Student: The target is the CRISPR associated protein Cas6 C-terminal domain-containing protein from Megamonas funiformis.

Target sequence: MPRKIIEFIYTLTPMIIKAENGYWKNCMSQEEFEQRFIINLTKKINNFKGDINDKDEINIEKFYSTIEFLNKTPVPMKYKNIKLLGDKVRLAVLDDEKSQEMAYLSLGVGLGEMNSRGAGFVNYRWL

Starting binder: QTLKELLEEFSKLFLAPGNSGAKFFKELFSFAGKVSEKAEPDILILMGMFQRLEAAMEEEDLSDEDLKKIKQAVKEFAQEILKEIKKQ

In silico complex, binder last:
Amino acid sequence: MPRKIIEFIYTLTPMIIKAENGYWKNCMSQEEFEQRFIINLTKKINNFKGDINDKDEINIEKFYSTIEFLNKTPVPMKYKNIKLLGDKVRLAVLDDEKSQEMAYLSLGVGLGEMNSRGAGFVNYRWL
Amino acid sequence: QTLKELLEEFSKLFLAPGNSGAKFFKELFSFAGKVSEKAEPDILILMGMFQRLEAAMEEEDLSDEDLKKIKQAVKEFAQEILKEIKKQ
């Protein structure tokens, strides 16, 4: 449980969700995009806490009420000799215990992919 | 050595130029696990932030501006943890 109630989290660096055609809007709905980063976060949190889950099924729990895209166009992030396209987002976090834990732990693991390269680094604001 | 002392040393190392070292962070995490369950999630998060920042700095993929934002966010989080520990 976090020490304070988190109102929202937001990305300091672009969140990357890799897509076959370069950018997620070319091949997935916003609902699919959101499911992708929520699943990604759930897996990273389980690994981060040492609670490895061998099950084939993933519970998708939306931990926020709204997502705001702060970018008007895809945000490039350099990766070696290529550019990955990502998004800067702000999530209004739900105030239940599970949602608060997911948001709080995202500060440690990051949102989306390529977190070891600095992608999806988040900060927070509490009430 | 108490959890408060370890976190204060971490904060001094991070605020000052120099090596904040994987050894120091490993010792801090181990000590936190021994002293307080209430502090364990905060320390775990700080470890994750630090590890990702160090990895990102080694790869040199981040702009100076983004790196500055990340460093400031980690510094502020560490300072918040220290404030909460001092209340105990």

Tutor: The structures and binding effects we discuss are all predictions rather than measurements.

Student: What does the binder change D66E do in the first trial?

Tutor: Predicted affinity falls sharply. D66, in helix 4, rests against target T13. Glutamate keeps the charge and adds length, but the variant has no reliable bound structure, so the cause is unclear.

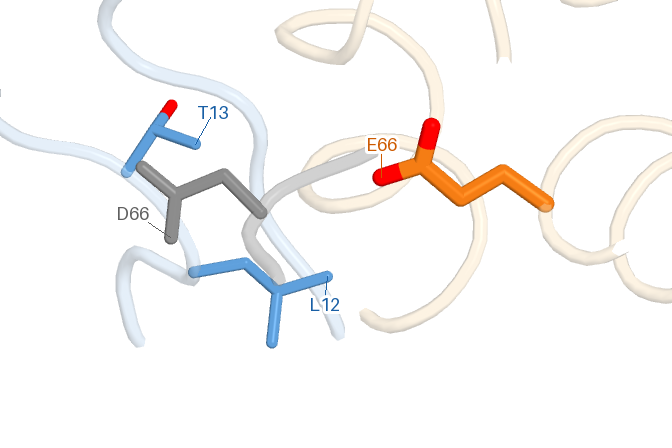
D66E is overlaid on the earlier pose near target L12 and T13, with the old side chain gray, the new one orange and target residues blue. Dashes in these pictures mark polar contacts in a single prediction; the text goes by what most predictions agree on, which may be fewer bonds.

Student: What about L62V+A73D?

Tutor: The pair is expected to hurt badly. Loop residue L62 lies against target G118, while A73 in helix 4 grazes target L12 and N123. The variant cannot be placed with confidence. Shortening the leucine or putting a charge near a nonpolar side chain could be responsible.

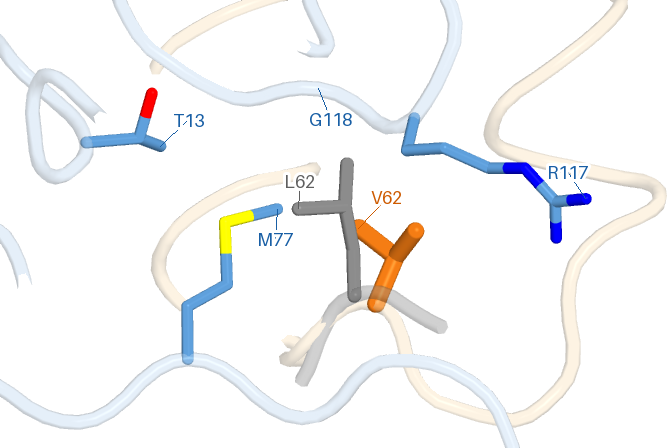
L62V is overlaid on the earlier pose beside target T13, M77, R117 and G118.

Student: How does L44V fare?

Tutor: Predicted affinity falls steeply. L44, in helix 3, packs against target F48. Valine may be too short to reach that ring, though no dependable complex emerges to show it.

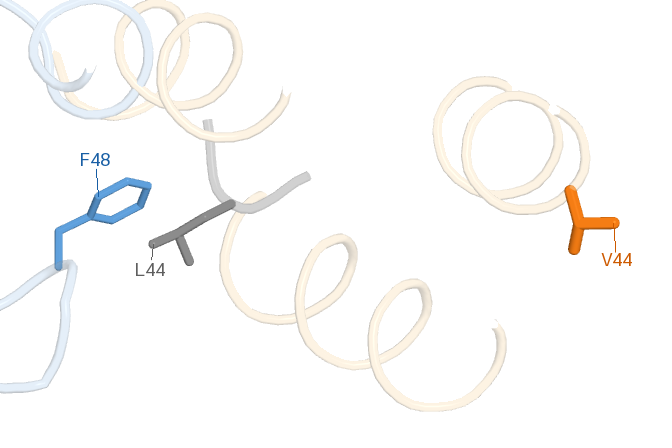
L44V is superimposed on the earlier pose next to target F48.

Student: And L44F?

Tutor: It is also expected to hurt greatly, and its placement is uncertain. With smaller and larger nonpolar residues both losing, I infer that leucine's shape matters beside target F48.

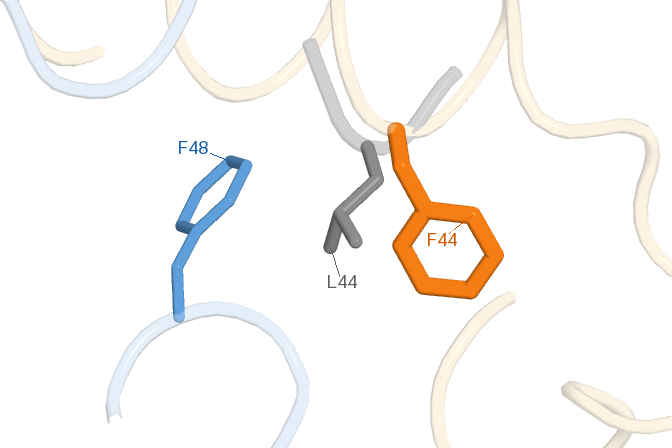
L44F is superimposed on the earlier pose next to target F48.

Student: What happens with K69F?

Tutor: Predicted affinity falls a long way, so the starting binder remains the parent sequence. K69, in helix 4, sits near the similarly charged target K88. Phenylalanine would remove that repulsion, yet it yields no trustworthy pose. The contacts don't explain this loss.

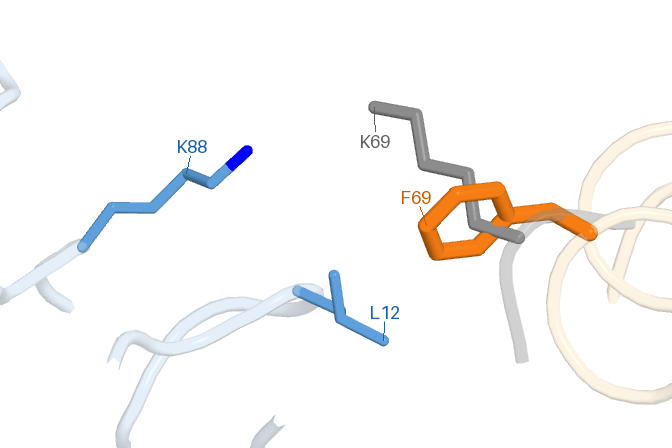
K69F is laid onto the earlier pose near target L12 and K88.

Student: What does E40R+R52Q do?

Tutor: It is expected to help, and it becomes the parent sequence. Loop position 40 has no lasting target contact either way. In helix 3, R52 hydrogen-bonds to the backbone of target L107 and G108 and touches V109, N115 and F121. The shorter, neutral glutamine keeps the G108 bond and the F121 contact. Elsewhere, binder L44 reaches target I52 and binder A55 meets target S116, while binder D61 loses its salt bridge to target R117. Glutamine may let the helix settle differently, but neither change is tested alone.

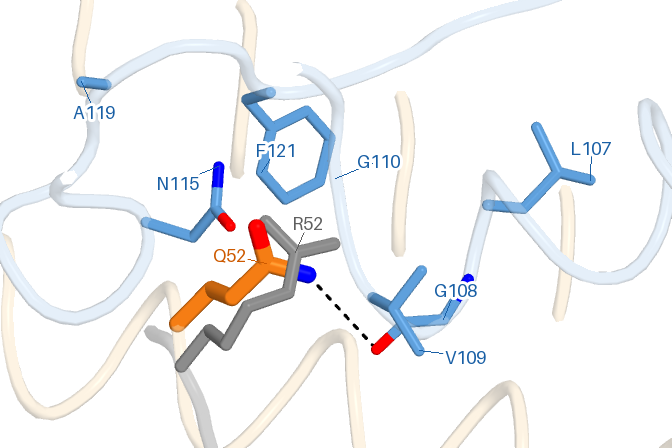
R52Q is shown with target L107, G108, V109, N115 and F121.

Student: How about L44Y+I45Y?

Tutor: Predicted affinity falls heavily. In helix 3, L44 touches target F48 and I52, and I45 nestles among target F48, Y104, L105, L107 and G108. The tyrosines leave the binding mode unresolved, perhaps because bulky rings with polar tips fit this largely nonpolar patch poorly.

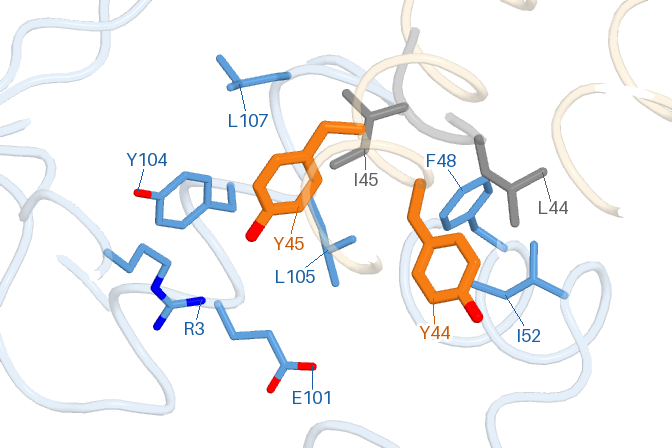
L44Y+I45Y appears with target F48, I52, Y104, L105 and L107.

Student: What comes of A55G?

Tutor: Predicted affinity rises, and the change joins the parent sequence. A55 in helix 3 presses on target S116, whereas glycine only brushes S116 and R117. Binder D61 regains its salt bridge to target R117, and binder D61 and L62 both meet target M77. Removing the methyl group may give the neighbouring loop room to settle.

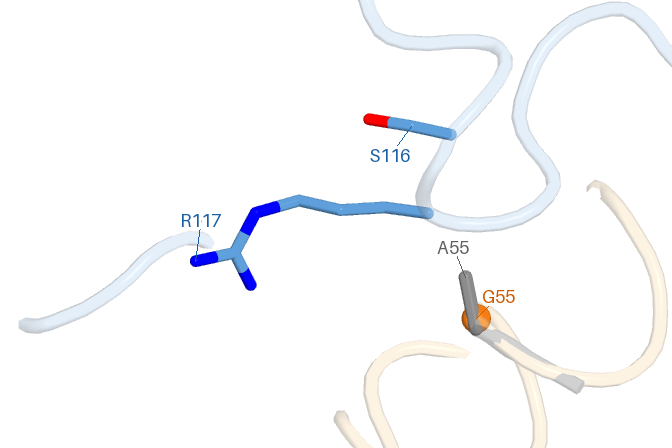
A55G is shown beside target S116 and R117.

Student: And the trial with E37L+L62Y+I70L?

Tutor: Together they are expected to help, and all are carried forward. Loop residue E37 has no steady partner, but leucine reaches target I52. Y62 keeps the old leucine's contact with target T13 and gives up M77 and G118. In helix 4, L70 adds target L12 to T13 and F121.

Binder K38 also meets target D54, and binder D61 hydrogen-bonds to the backbone of target K78. Binder D42 loses its hydrogen bond to target Y104, and binder I45 and M49 part from target F48 and L107, respectively. New nonpolar packing may outweigh the losses, but no single change can take the credit.

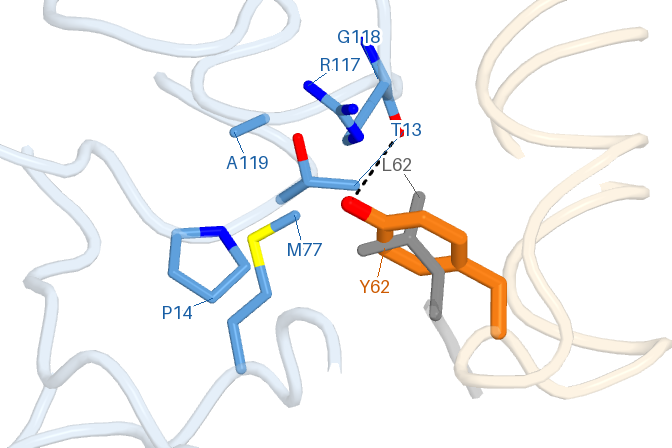
L62Y appears with target T13, P14, M77 and G118.

Student: What is the effect of I45V+L70V?

Tutor: Predicted affinity is about the same, so the parent sequence stays. V45 retains isoleucine's contacts. V70 loses target T13, while binder Y62 picks up target P14, M77 and G118. Smaller aliphatic residues seem tolerated here, possibly with compensation from the loop.

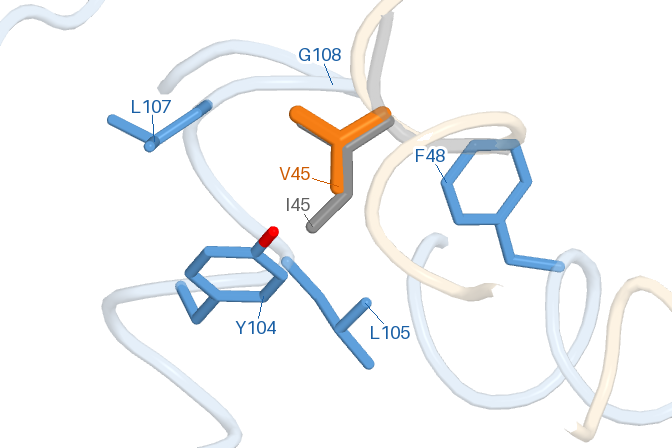
I45V is shown among target F48, Y104, L105, L107 and G108.

Student: What about I45W?

Tutor: That is expected to hurt severely. Tryptophan still touches target Y104 and L105 but loses L107 and G108, although binder M49 regains target L107. The large ring probably cannot sit where isoleucine or valine does, which agrees with the tyrosine trial.

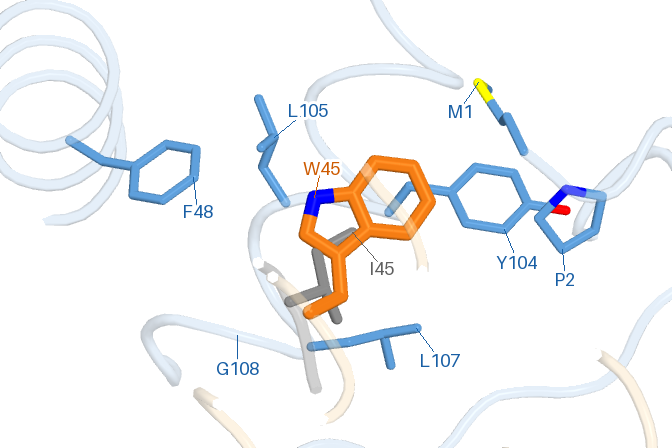
I45W is shown among target F48, Y104, L105, L107 and G108.

Student: How does G55Y+L70F+F77M turn out?

Tutor: There is a large fall in predicted affinity, with no convincing bound arrangement. In the parent sequence, G55 skims target S116, R117 and G118, L70 contacts target L12, T13 and F121, and F77 in helix 4 lies against target Y104, L107 and Y124. Crowding by the new rings is plausible, but the changes cannot be separated.

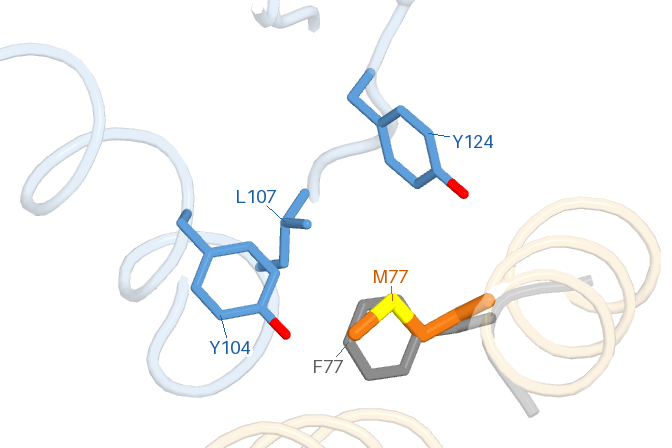
F77M appears with target Y104, L107 and Y124.

Student: And M49N+Q52W+E84D?

Tutor: Predicted affinity falls far below that of the parent sequence. In helix 3, M49N trades packing on target F121 for a hydrogen bond to the L107 backbone. Q52, by now bonded to the backbone of both target L107 and G108, gives way to a tryptophan that spreads over the surrounding surface and bonds to the backbone of target N115. Position 84, in helix 4, has no stable contact before or after. The broader packing may not repay the original interactions, though no change is isolated.

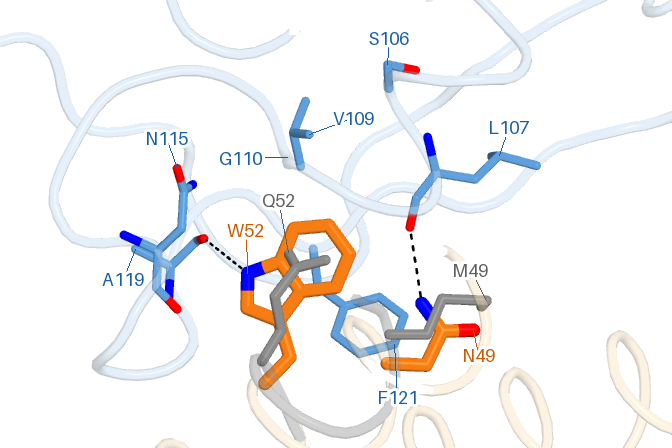
M49N+Q52W is shown with target L107, V109, G110, N115 and F121.

Student: What does D61Q do?

Tutor: It is expected to make little difference and is not kept. Glutamine preserves the loop's packing and backbone hydrogen bond with target K78 and adds M77, suggesting that the negative charge is dispensable.

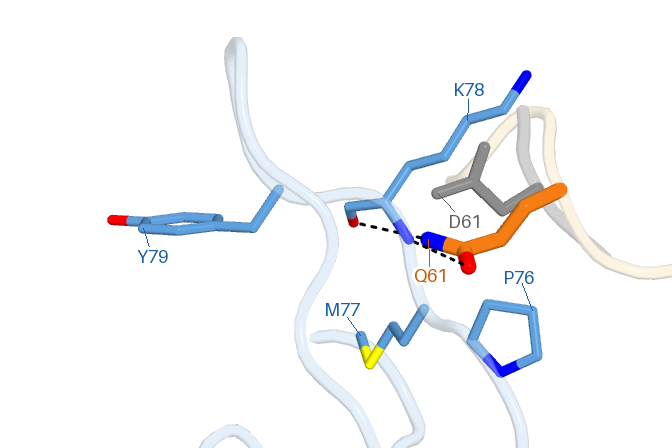
D61Q appears beside target P76, M77, K78 and Y79.

Student: How about F77Q?

Tutor: Predicted affinity holds roughly level, leaving the parent sequence in place. Packing against target Y104, L107 and Y124 is replaced by a hydrogen bond to Y104, while binder M49 reaches target L107. Those gains may offset the missing ring.

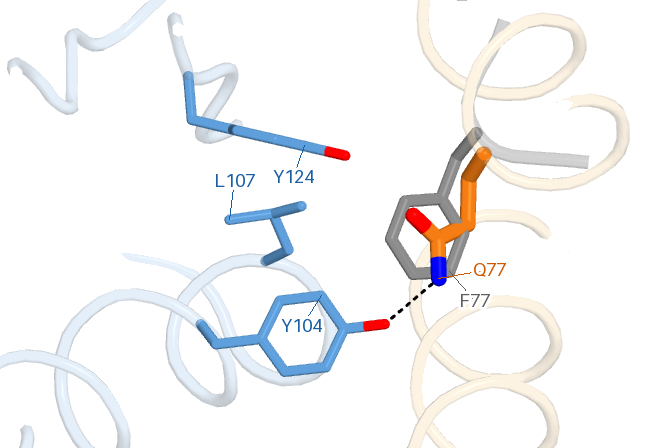
F77Q is shown with target Y104, L107 and Y124.

Student: What happens with L70M?

Tutor: It is expected neither to help nor to hurt much, so leucine stays. Methionine keeps target T13 and F121 but loses L12, while binder Y62 and A73 gain target G118 and N123, respectively. A flexible nonpolar chain seems an adequate substitute.

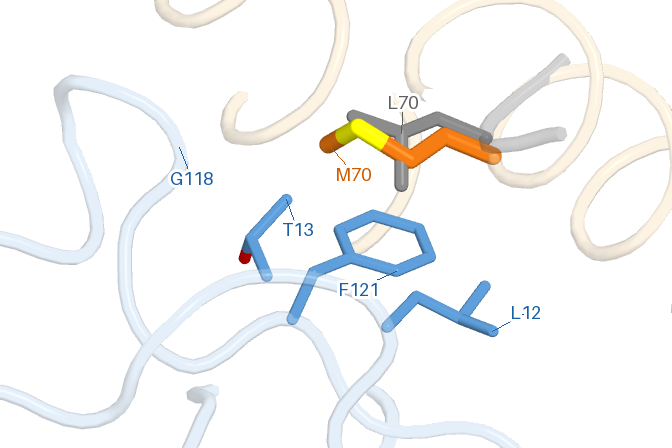
L70M appears among target L12, T13, G118 and F121.

Student: And E59Y?

Tutor: Predicted affinity barely moves, and the change is dropped. Loop residue E59 packs against target R117 and forms a salt bridge with it. Tyrosine keeps only the packing, but binder D61 leaves target K78 to pair with R117, which may compensate. Binder Y62 also gains target G118, and binder K38 loses target D54.

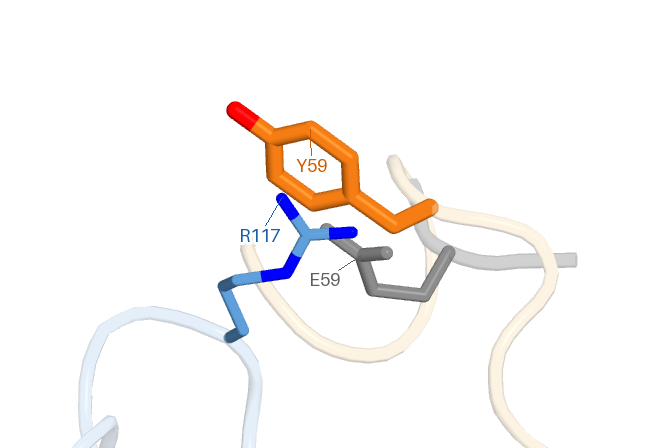
E59Y is shown next to target R117.

Student: Which design comes out best overall?

Tutor: The one carrying E37L+E40R+R52Q+A55G+L62Y+I70L. Its predicted affinity is far above that of the start, and its interface is modelled with confidence.

Final binder: QTLKELLEEFSKLFLAPGNSGAKFFKELFSFAGKVSLKARPDILILMGMFQQLEGAMEEEDYSDEDLKKLKQAVKEFAQEILKEIKKQ

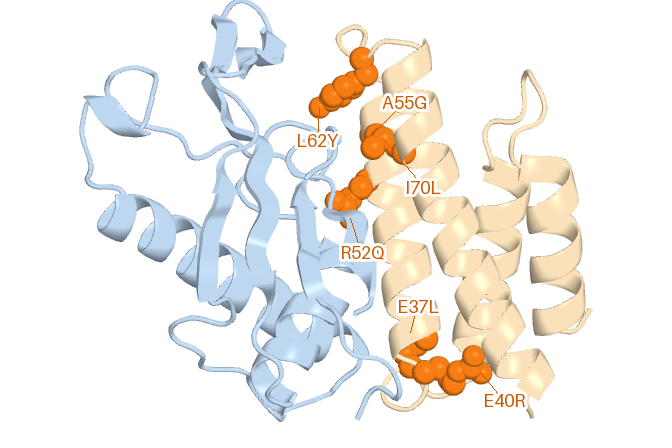
The final complex has the target in pale blue and the binder in pale orange, with side chains that differ from the start as orange spheres.

Student: So what does this target want from a binder?

Tutor: The predictions favor modestly sized aliphatic side chains on helix 3: leucine at 44 against target F48 and I52, and isoleucine or valine at 45 against target Y104, L105, L107 and G108. Around target F121, they favor binder M49, a non-aromatic hydrophobic residue at 70, and Q52, which also hydrogen-bonds to the target backbone. Glycine is preferred to alanine at binder position 55. Support for binder L37, R40, Q52, Y62 and L70 comes only from combined changes.

Binder E59 and E80 form salt bridges with target R117 and K4, respectively, though binder positions 59, 61 and 77 each accept a different chemistry. The predictions argue against aromatic rings at 44 or 45, valine at 44, and the changes D66E and K69F. Large rings at 52, 55 or 70 are also suspect, although they appear only alongside other changes.